Mutating a nanobody against a bacterial AraC effector-binding domain-containing protein

Target sequence: MTDPVRFETGRPMLLGGLRRHHAFAHADFGGQWRDFSALGPLPGQLGEHAYGVICGVTATECEYMCAVEVAALEVLPKMLRRMRIEPQTYAVFLHRGHVSTMPHTWQQALEWLAQSAYQSAHKPDFERYGAAFDPDTGSGEVELWLAVLPRQAIA

Starting nanobody sequence: QVQLQESGGGLVQAGGSLRLSCTASGRTFLISYMGWFRQAPGKEREFVATVRLSDGSTDYADSVKGRFTISRDNAKNTVYLQMNSLKPEDTAVYYCAALQIFREGGGPFLMWWGQGTQVTVSS

This is the structural model for those sequences.
């Protein structure tokens, strides 16, 4: 079982990016990231982090967003999607290694949550990619931000 | 970790029937859906059928509706695909899959795949 490396009170963020549906039968997240990267820096982009957000999931497909933080949503190209991240407490977990093993790190984080003093805040969870991640190799460090609230005490 | 084991594949003449089975082992109480996908030679993998384990609700690809039936036996951690009125175009490797969804509206999910079982329908 893996413990979070820290808790963080997230500030409000505006995310802009490429949002796509993937049938589980032939999902291609790598292709989505390549297409997003080919756009270059977005208008009003803040910082050097990139974000991955699972926006929806059904029995047969999911919806995933590749994003960066932007200063304002109105300057984004029309084809890009927008997301607001509310201020929220996060349990932050660290993935080390290749992204193909990242589902295991997510599994450990969710197992921690189930046995912790916290529960899901039912707000977006996300992956945060920074300078310690090498997109050419697909390896390095990736932060997994799990939105949490204190678990309600039993009366 | 979840492991999936398929069985029941084989050779059958057009118009015939087969029943596939998939048994889950490991942390099976976490699975939300189990289902079947297939991949024919030279084609993309495609969805076939799924069942929600909590309530038994089902969904099917249009190409198999009325011919295939998915069912579950939660006591055995097993799902079945009854395939009737088989056609040569149903020839494919059939994969069992399991999906865990942690919350509605998005967020992390876990997906497991079986090794596949060959179904061949001769004319």
């Amino acid at each position: 079982m893996t413990d979070p490396v820290r808790f963080e009170t997230g500030r409000p963020m505006l995310l802009g990016g490429l949002r796509r549906h993937h049938a589980f039968a032939h999902a291609d997240f790598g292709g989505q990231w390549r297409d997003f990267s080919a756009l270059g820096p977005l208008p009003g982009q803040l910082g050097e982090h990139a974000y991955g957000v699972i926006c929806g999931v059904t029995a047969t497909e999911c919806e995933y967003m590749c994003a960066v933080e932007v200063a304002a949503l109105e300057v984004l190209p029309k084809m890009l999607r927008r997301m607001r991240i509310e201020p929220q407490t996060y349990a932050v977990f660290l993935h080390r290694g290749h992204v193909s093993t990242m589902p295991h790190t997510w599994q450990q984080a969710l197992e921690w949550l189930a046995q912790s003093a916290y529960q899901s805040a039912h707000k977006p969870d996300f992956e945060r990619y920074g300078a310690a991640f090498d997109p050419d190799t697909g390896s390095g460090e990736v932060e997994l931000w799990l939105a949490v609230l204190p678990r309600q005490a039993i009366a | 970790q979840v492991q999936l084991q398929e069985s029941g594949g084989g050779l059958v003449q057009a118009g015939g029937s087969l029943r596939l089975s998939c048994t889950a082992s490991g942390r099976t109480f976490l699975i939300s859906y189990m289902g079947w996908f297939r991949q024919a030679p030279g084609k993309e993998r495609e969805f076939v059928a799924t069942v929600r384990l909590s309530d038994g609700s089902t969904d099917y690809a249009d190409s198999v509706k009325g011919r295939f039936t998915i069912s579950r036996d939660n006591a055995k951690n097993t799902v079945y695909l009854q395939m009737n009125s088989l056609k040569p175009e149903d020839t494919a490797v059939y994969y069992c899959a399991a999906l865990q969804i942690f919350r509605e509206g998005g967020g992390p999910f876990l997906m497991w795949w079986g090794q596949g079982t060959q179904v061949t329908v001769s004319s």

The site on this AraC effector-binding domain-containing protein includes a strand from Ile54 to Val57, the loop from Thr58 to Thr60, and strand residue Cys62. It also takes in a loop bearing Phe24, Ala25 and His26, a helical stretch from Pro103 to Ala114, and loop residues His122 and Asp125.

The nanobody meets the site with CDR3, CDR1 and part of its framework. Residues are numbered sequentially along each chain, not by an antibody scheme. All structures and outcomes here come from computation rather than experiment. Each variant is made from and compared with the current lead, initially the starting nanobody.

Problem. Binder Phe109, in CDR3, packs against target Phe24, Ile54, Val57 and Cys62. What is the predicted effect of Phe109 to Leu on binding?

Solution. Negative, and strongly so. No reliable binding pose emerges. Leucine is still hydrophobic, but it probably cannot fill this patch as a broad aromatic ring does.

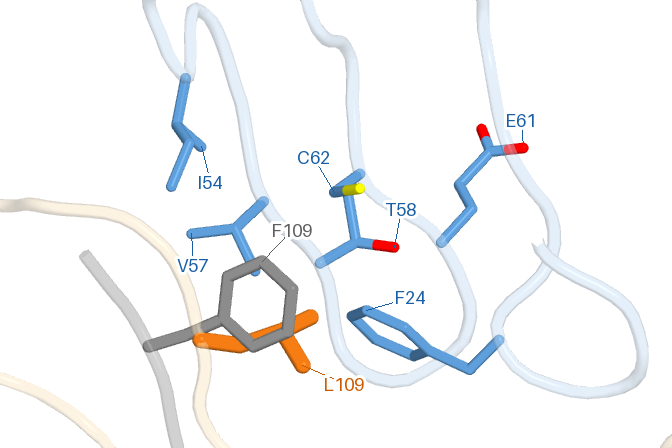
Phe109 to Leu is overlaid on the lead's pose near target Phe24, Ile54, Val57 and Cys62, with the old side chain gray, the new one orange and target residues blue. Here and below, any dashes link polar atoms that lie close in one sampled model; only those that persist from model to model count as bonds in the text.

Problem. In CDR3, binder Ile101 rests on target Val57 and Thr58, and binder Pro108 on target Trp106 and Leu110. Is Ile101 to Val with Pro108 to Gly predicted to be deleterious to binding?

Solution. Yes, severely. The nanobody cannot be placed with confidence. Both mutations remove nonpolar surface, and glycine may also loosen the loop, so either could be responsible.

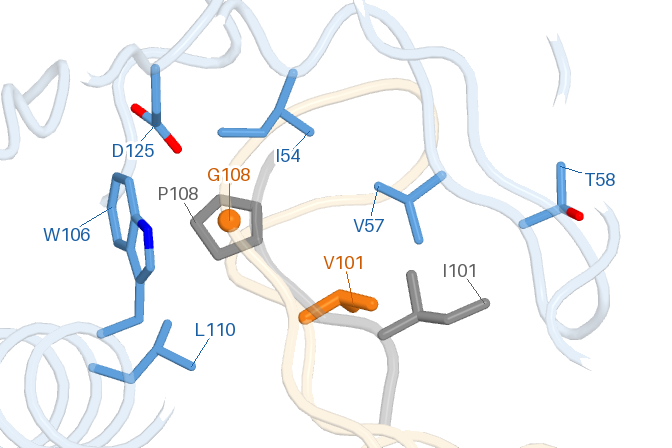
Ile101 to Val and Pro108 to Gly, with target Val57, Thr58, Trp106 and Leu110.

Problem. Binder Tyr33, in CDR1, touches target Ala59. Binder Arg103, in CDR3, lies against target His122, hydrogen-bonds to the Lys123 backbone and forms a salt bridge with Asp125. Verdict on Tyr33 to Ile with Arg103 to Lys?

Solution. Highly detrimental, as modelled, with no dependable pose. Losing the ring at 33 or reshaping the charged group at 103 could matter, but this pair cannot separate them.

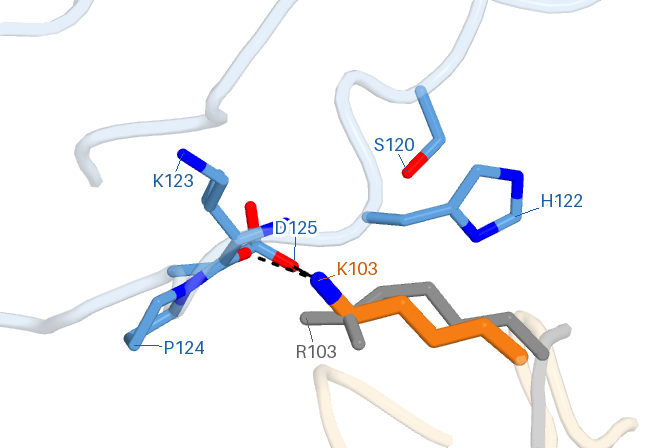
Arg103 to Lys, with target His122, Lys123 and Asp125.

Problem. Binder Phe109 to Ala replaces the ring that meets target Phe24, Ile54, Val57 and Cys62. What is the expected effect on binding?

Solution. Negative, by a wide margin. The pose becomes uncertain. As with leucine, the likely cause is too little side chain to cover the hydrophobic patch.

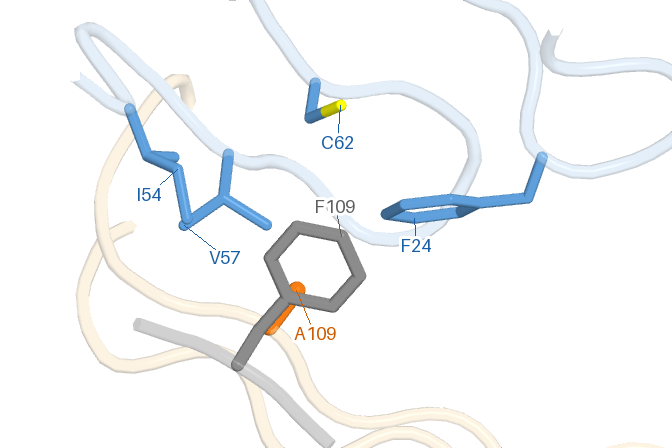
Phe109 to Ala, overlaid on the lead's pose beside target Phe24, Ile54, Val57 and Cys62.

Problem. Binder Leu30, in CDR1, has no consistent target contact, while binder Arg103 engages target His122, Lys123 and Asp125. Is Leu30 to Glu with Arg103 to Asp deleterious to predicted binding?

Solution. No; it is highly advantageous, and this variant becomes the current lead, carrying both mutations forward. Glu30 has no steady partner either, and Asp103 only grazes target Val57 and His122. The salt bridge is gone, but binder Glu104 gains a backbone-to-backbone hydrogen bond with target Val57. CDR3 may be settling better along the target strand, although neither mutation can be credited alone.

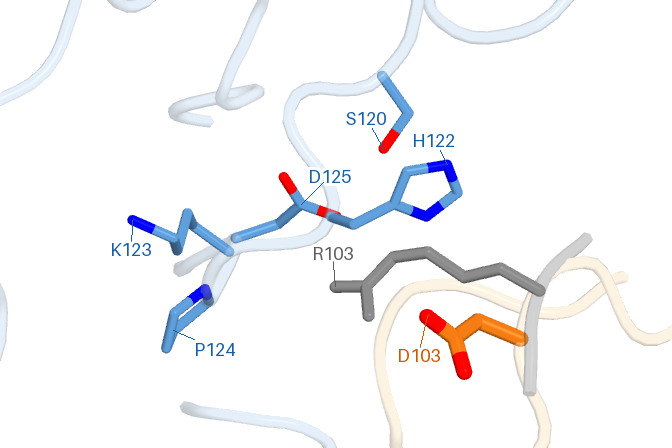
Arg103 to Asp, with target His122, Lys123 and Asp125.

Problem. Binder Tyr33 touches target Ala59, and binder Pro108 now sits against target Trp106, Leu110 and Asp125. Verdict on Tyr33 to Asp with Pro108 to Ile?

Solution. Very detrimental in the prediction, which yields no trustworthy pose. A charge beside alanine may be unfavorable, or CDR3 may need proline's constrained backbone.

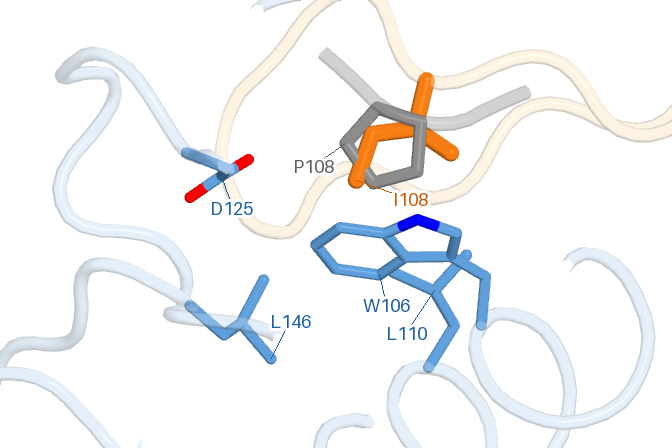
Pro108 to Ile, overlaid on the lead's pose near target Trp106, Leu110 and Asp125.

Problem. Binder Leu110, in CDR3, leans on the target helix at Gln107 and the target's own Leu110. What is the computed effect of binder Leu110 to His on binding?

Solution. Negative. Histidine contacts target Pro103 instead, and the backbone bond between binder Glu104 and target Val57 disappears. The more polar ring seems to sit differently on the helix and disturb the loop.

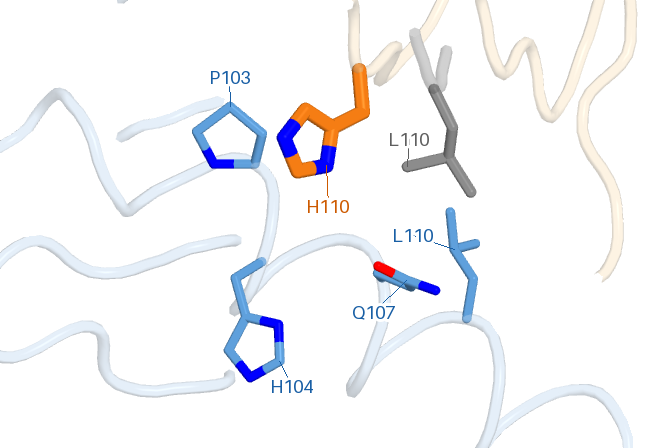
Binder Leu110 to His, with target Pro103, Gln107 and Leu110.

Problem. Binder Ile101 contacts target Val57 and Thr58, and binder Leu110 contacts target Gln107 and Leu110. Is Ile101 to Glu with binder Leu110 to Ile expected to be deleterious?

Solution. Yes, greatly. No convincing pose remains. Placing a carboxylate against valine is a plausible cost, though isoleucine's different branching could also contribute.

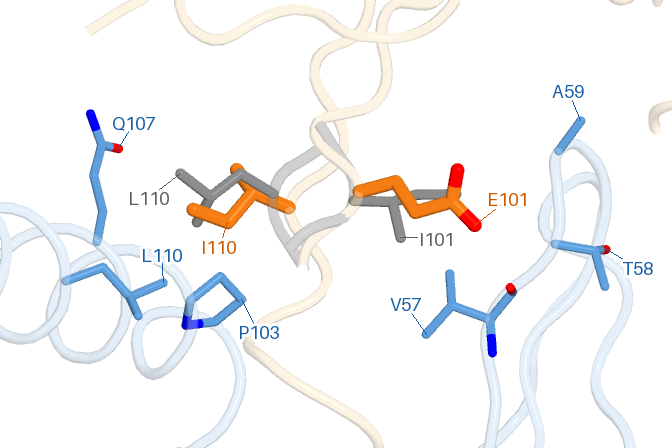
Binder Ile101 to Glu and Leu110 to Ile, overlaid on the lead's pose with target Val57, Thr58, Gln107 and Leu110.

Problem. Binder Thr50, in CDR2, only brushes target Ala59. Verdict on Thr50 to Leu?

Solution. Strongly detrimental to predicted binding. Leucine does pack against Ala59, but binder framework residue Arg45 loses its contact with target Ala25. The added bulk may push the framework away from the target.

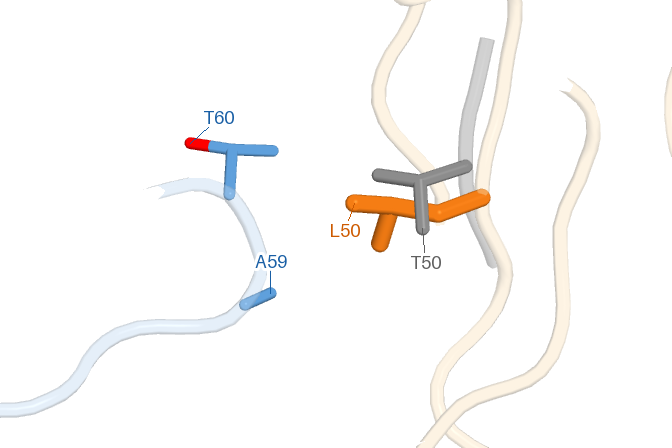
Thr50 to Leu, with target Ala59 and Thr60.

Problem. In CDR3, binder Leu99 touches target Phe24 and Ala59, and binder Gly107 shares a backbone hydrogen bond with target Ile54. What is the predicted effect of Leu99 to Phe with Gly107 to Asp?

Solution. Negative, and large. The nanobody adopts a different pose, with Phe99 against target Leu39 and Met79, and Asp107 just reaching target Arg20 and His21. One or both larger side chains probably do not fit the original arrangement.

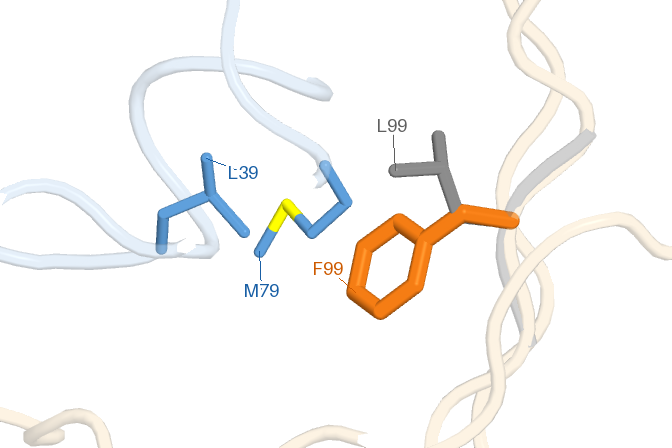
Leu99 to Phe, with the lead overlaid on the variant's pose near target Leu39 and Met79.

Problem. Binder Tyr33 lies against target Ala59. Is Tyr33 to His deleterious to modelled binding?

Solution. Yes, deleterious. Histidine keeps the Ala59 contact, so the contacts alone do not explain the loss. Its smaller, more polar ring may cover the alanine less well.

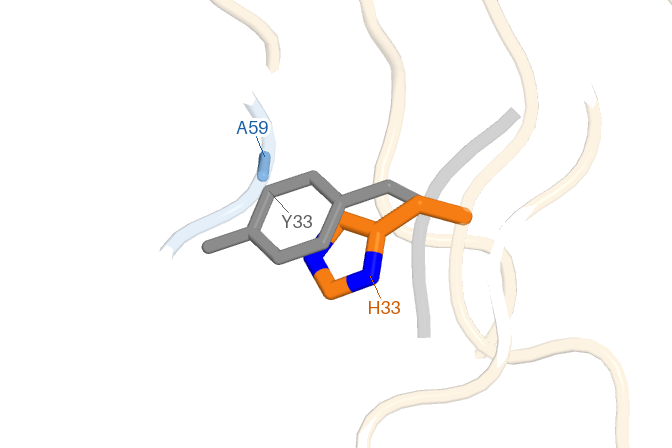
Tyr33 to His, with target Ala59.

Problem. Binder Tyr33 meets target Ala59, and binder Phe109 meets target Phe24, Ile54, Val57 and Cys62. Verdict on Tyr33 to Asn with Phe109 to Leu?

Solution. Predicted to be very detrimental, with the pose left unresolved. Phe109 to Leu alone does similar damage in the starting nanobody, so it may suffice here, and asparagine's share is unknown.

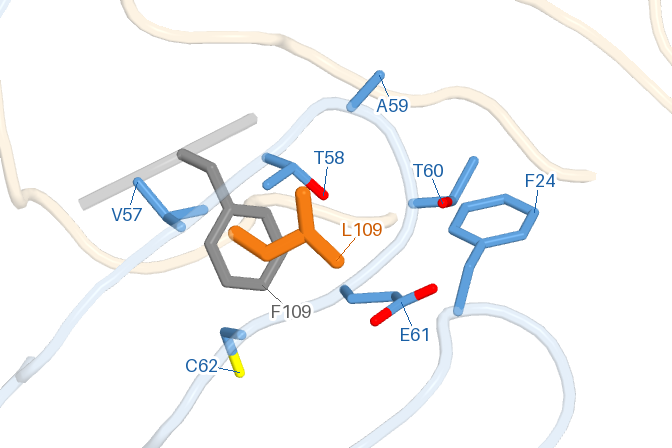
Phe109 to Leu, with target Phe24, Val57, Ala59 and Cys62.

Problem. Binder Tyr33 to Trp changes the ring on target Ala59, while binder Phe109 to Tyr changes the ring on target Phe24, Ile54, Val57 and Cys62. What is their expected joint effect on binding?

Solution. Neutral, and the current lead stays. Both new residues keep the same partners. Large aromatic rings appear acceptable at both positions, although opposing effects could be cancelling.

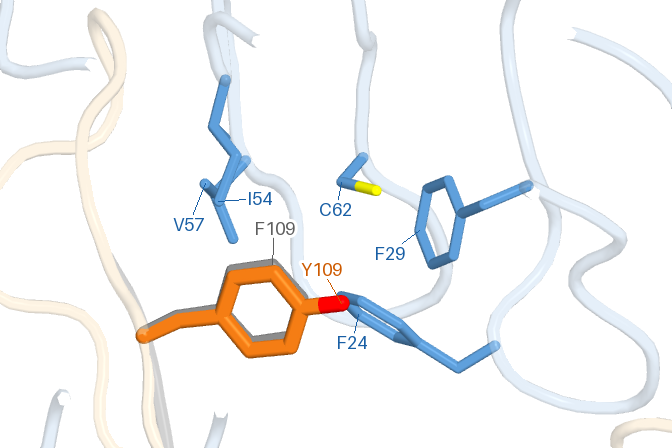
Phe109 to Tyr, with target Phe24, Ile54, Val57 and Cys62.

Problem. Binder Tyr33 contacts target Ala59, and the backbone of binder Gly107 bonds to that of target Ile54. Is Tyr33 to Phe with Gly107 to Tyr predicted to be deleterious?

Solution. Yes, severely, and no pose is reliable. Position 33 loses only a hydroxyl, so suspicion falls on the bulk added at 107, where the backbones approach closely. That mutation is not tested alone, however.

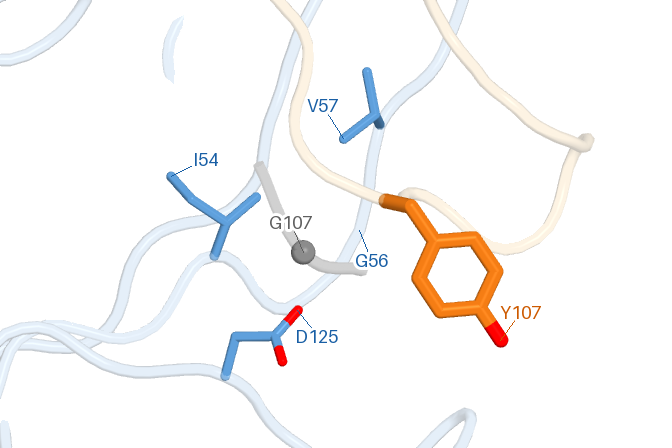
Gly107 to Tyr, overlaid on the lead's pose beside target Ile54, Gly56, Val57 and Asp125.

Problem. Binder Phe29, in CDR1, has no persistent target contact, while binder Phe109 sits among target Phe24, Ile54, Val57 and Cys62. Verdict on binder Phe29 to Gly with Phe109 to Arg?

Solution. Highly detrimental, as computed. The nanobody has no well-defined placement. Arginine would bring a charge into a nonpolar patch, and glycine may also destabilize CDR1.

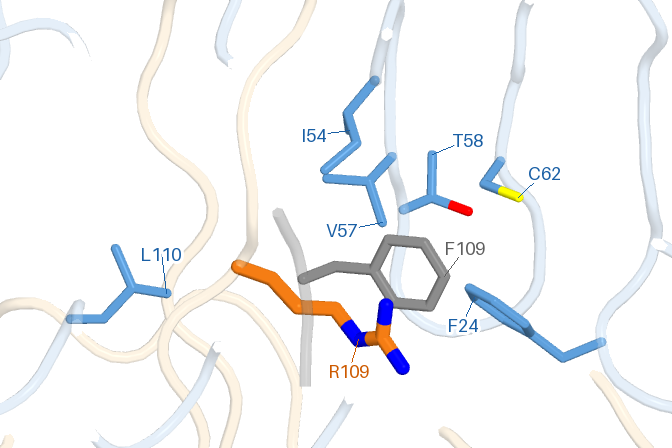
Phe109 to Arg, with target Phe24, Ile54, Val57 and Cys62.

Problem. Binder Phe102, in CDR3, rests on target Leu110. What is the predicted effect of Phe102 to Tyr on binding?

Solution. Negative. Tyrosine touches the same leucine, leaving no obvious explanation in the contacts. Its hydroxyl may be poorly accommodated beside this nonpolar side chain.

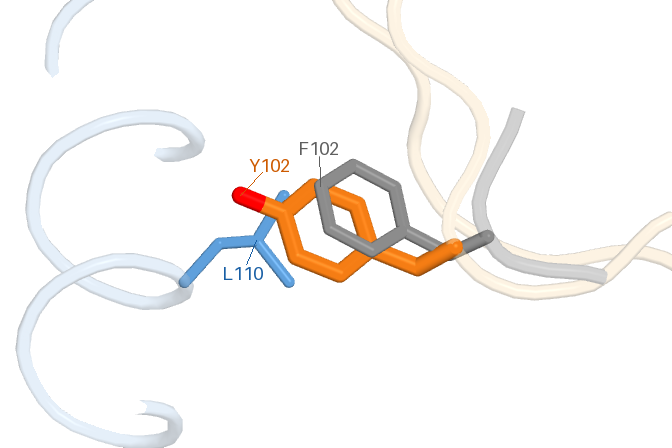
Phe102 to Tyr, with target Leu110.

Problem. Binder Arg27, in CDR1, packs against target Glu111 and forms a salt bridge with it. Is Arg27 to Ala deleterious to predicted binding?

Solution. No; it is advantageous, and the variant becomes the current lead. Ala27 makes no steady contact, but in the binder framework Phe37 gains packing against target Phe24, and Glu44 gains a hydrogen bond to target His26. Salt bridges often pay heavily for displacing water, and releasing this one may let the nanobody seat better.

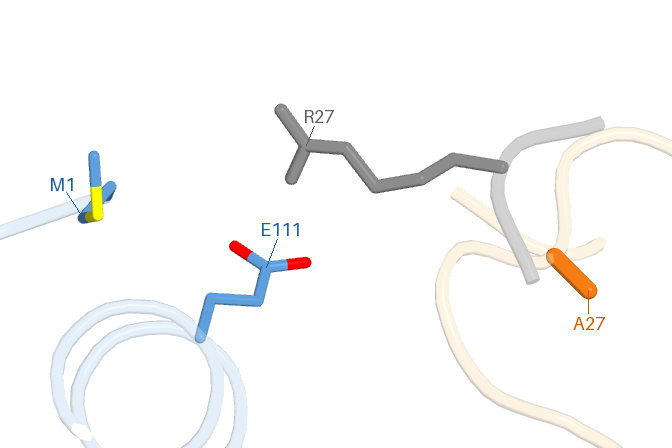
Arg27 to Ala, with target Met1 and Glu111.

This lead is the best design overall. It carries Arg27 to Ala, Leu30 to Glu and Arg103 to Asp, and is predicted to bind far better than the starting nanobody. In its confidently modelled interface, binder Thr28 hydrogen-bonds to target Glu111, binder Phe29 lies against target Leu110 and Glu111, and binder Asp103 hydrogen-bonds to target His122.

Final nanobody sequence: QVQLQESGGGLVQAGGSLRLSCTASGATFEISYMGWFRQAPGKEREFVATVRLSDGSTDYADSVKGRFTISRDNAKNTVYLQMNSLKPEDTAVYYCAALQIFDEGGGPFLMWWGQGTQVTVSS

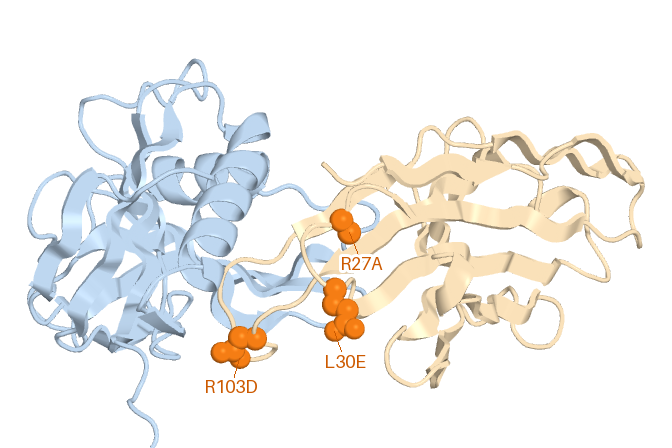
The whole final complex, with the target pale blue, the binder pale orange and side chains that differ from the start as orange spheres.

Against this target, the predictions favor a CDR3 that combines hydrophobic packing with backbone hydrogen bonds. Binder position 109 calls for an aromatic ring against target Phe24, Ile54, Val57 and Cys62, either phenylalanine or, in the one pairing tried, tyrosine. On the target helix, binder Phe102 fares better than tyrosine and binder Leu110 better than histidine, while a large aromatic at binder 33 suits target Ala59. Binder Gly107 and Glu104 supply the backbone bonds to the target strand. Keeping binder Leu99, Ile101, Gly107 and Pro108 is also favored, though that evidence comes only from paired mutations.

The predictions also favor keeping binder framework residues Phe37, Glu44, Arg45 and Trp113 against the target loop from Phe24 to His26. They disfavor small, aliphatic or charged replacements at binder 109, histidine at 33 and the bulk of leucine at 50. Neither starting salt bridge appears necessary, since the best modelled binder has alanine at 27 and, together with Glu30, aspartate at 103.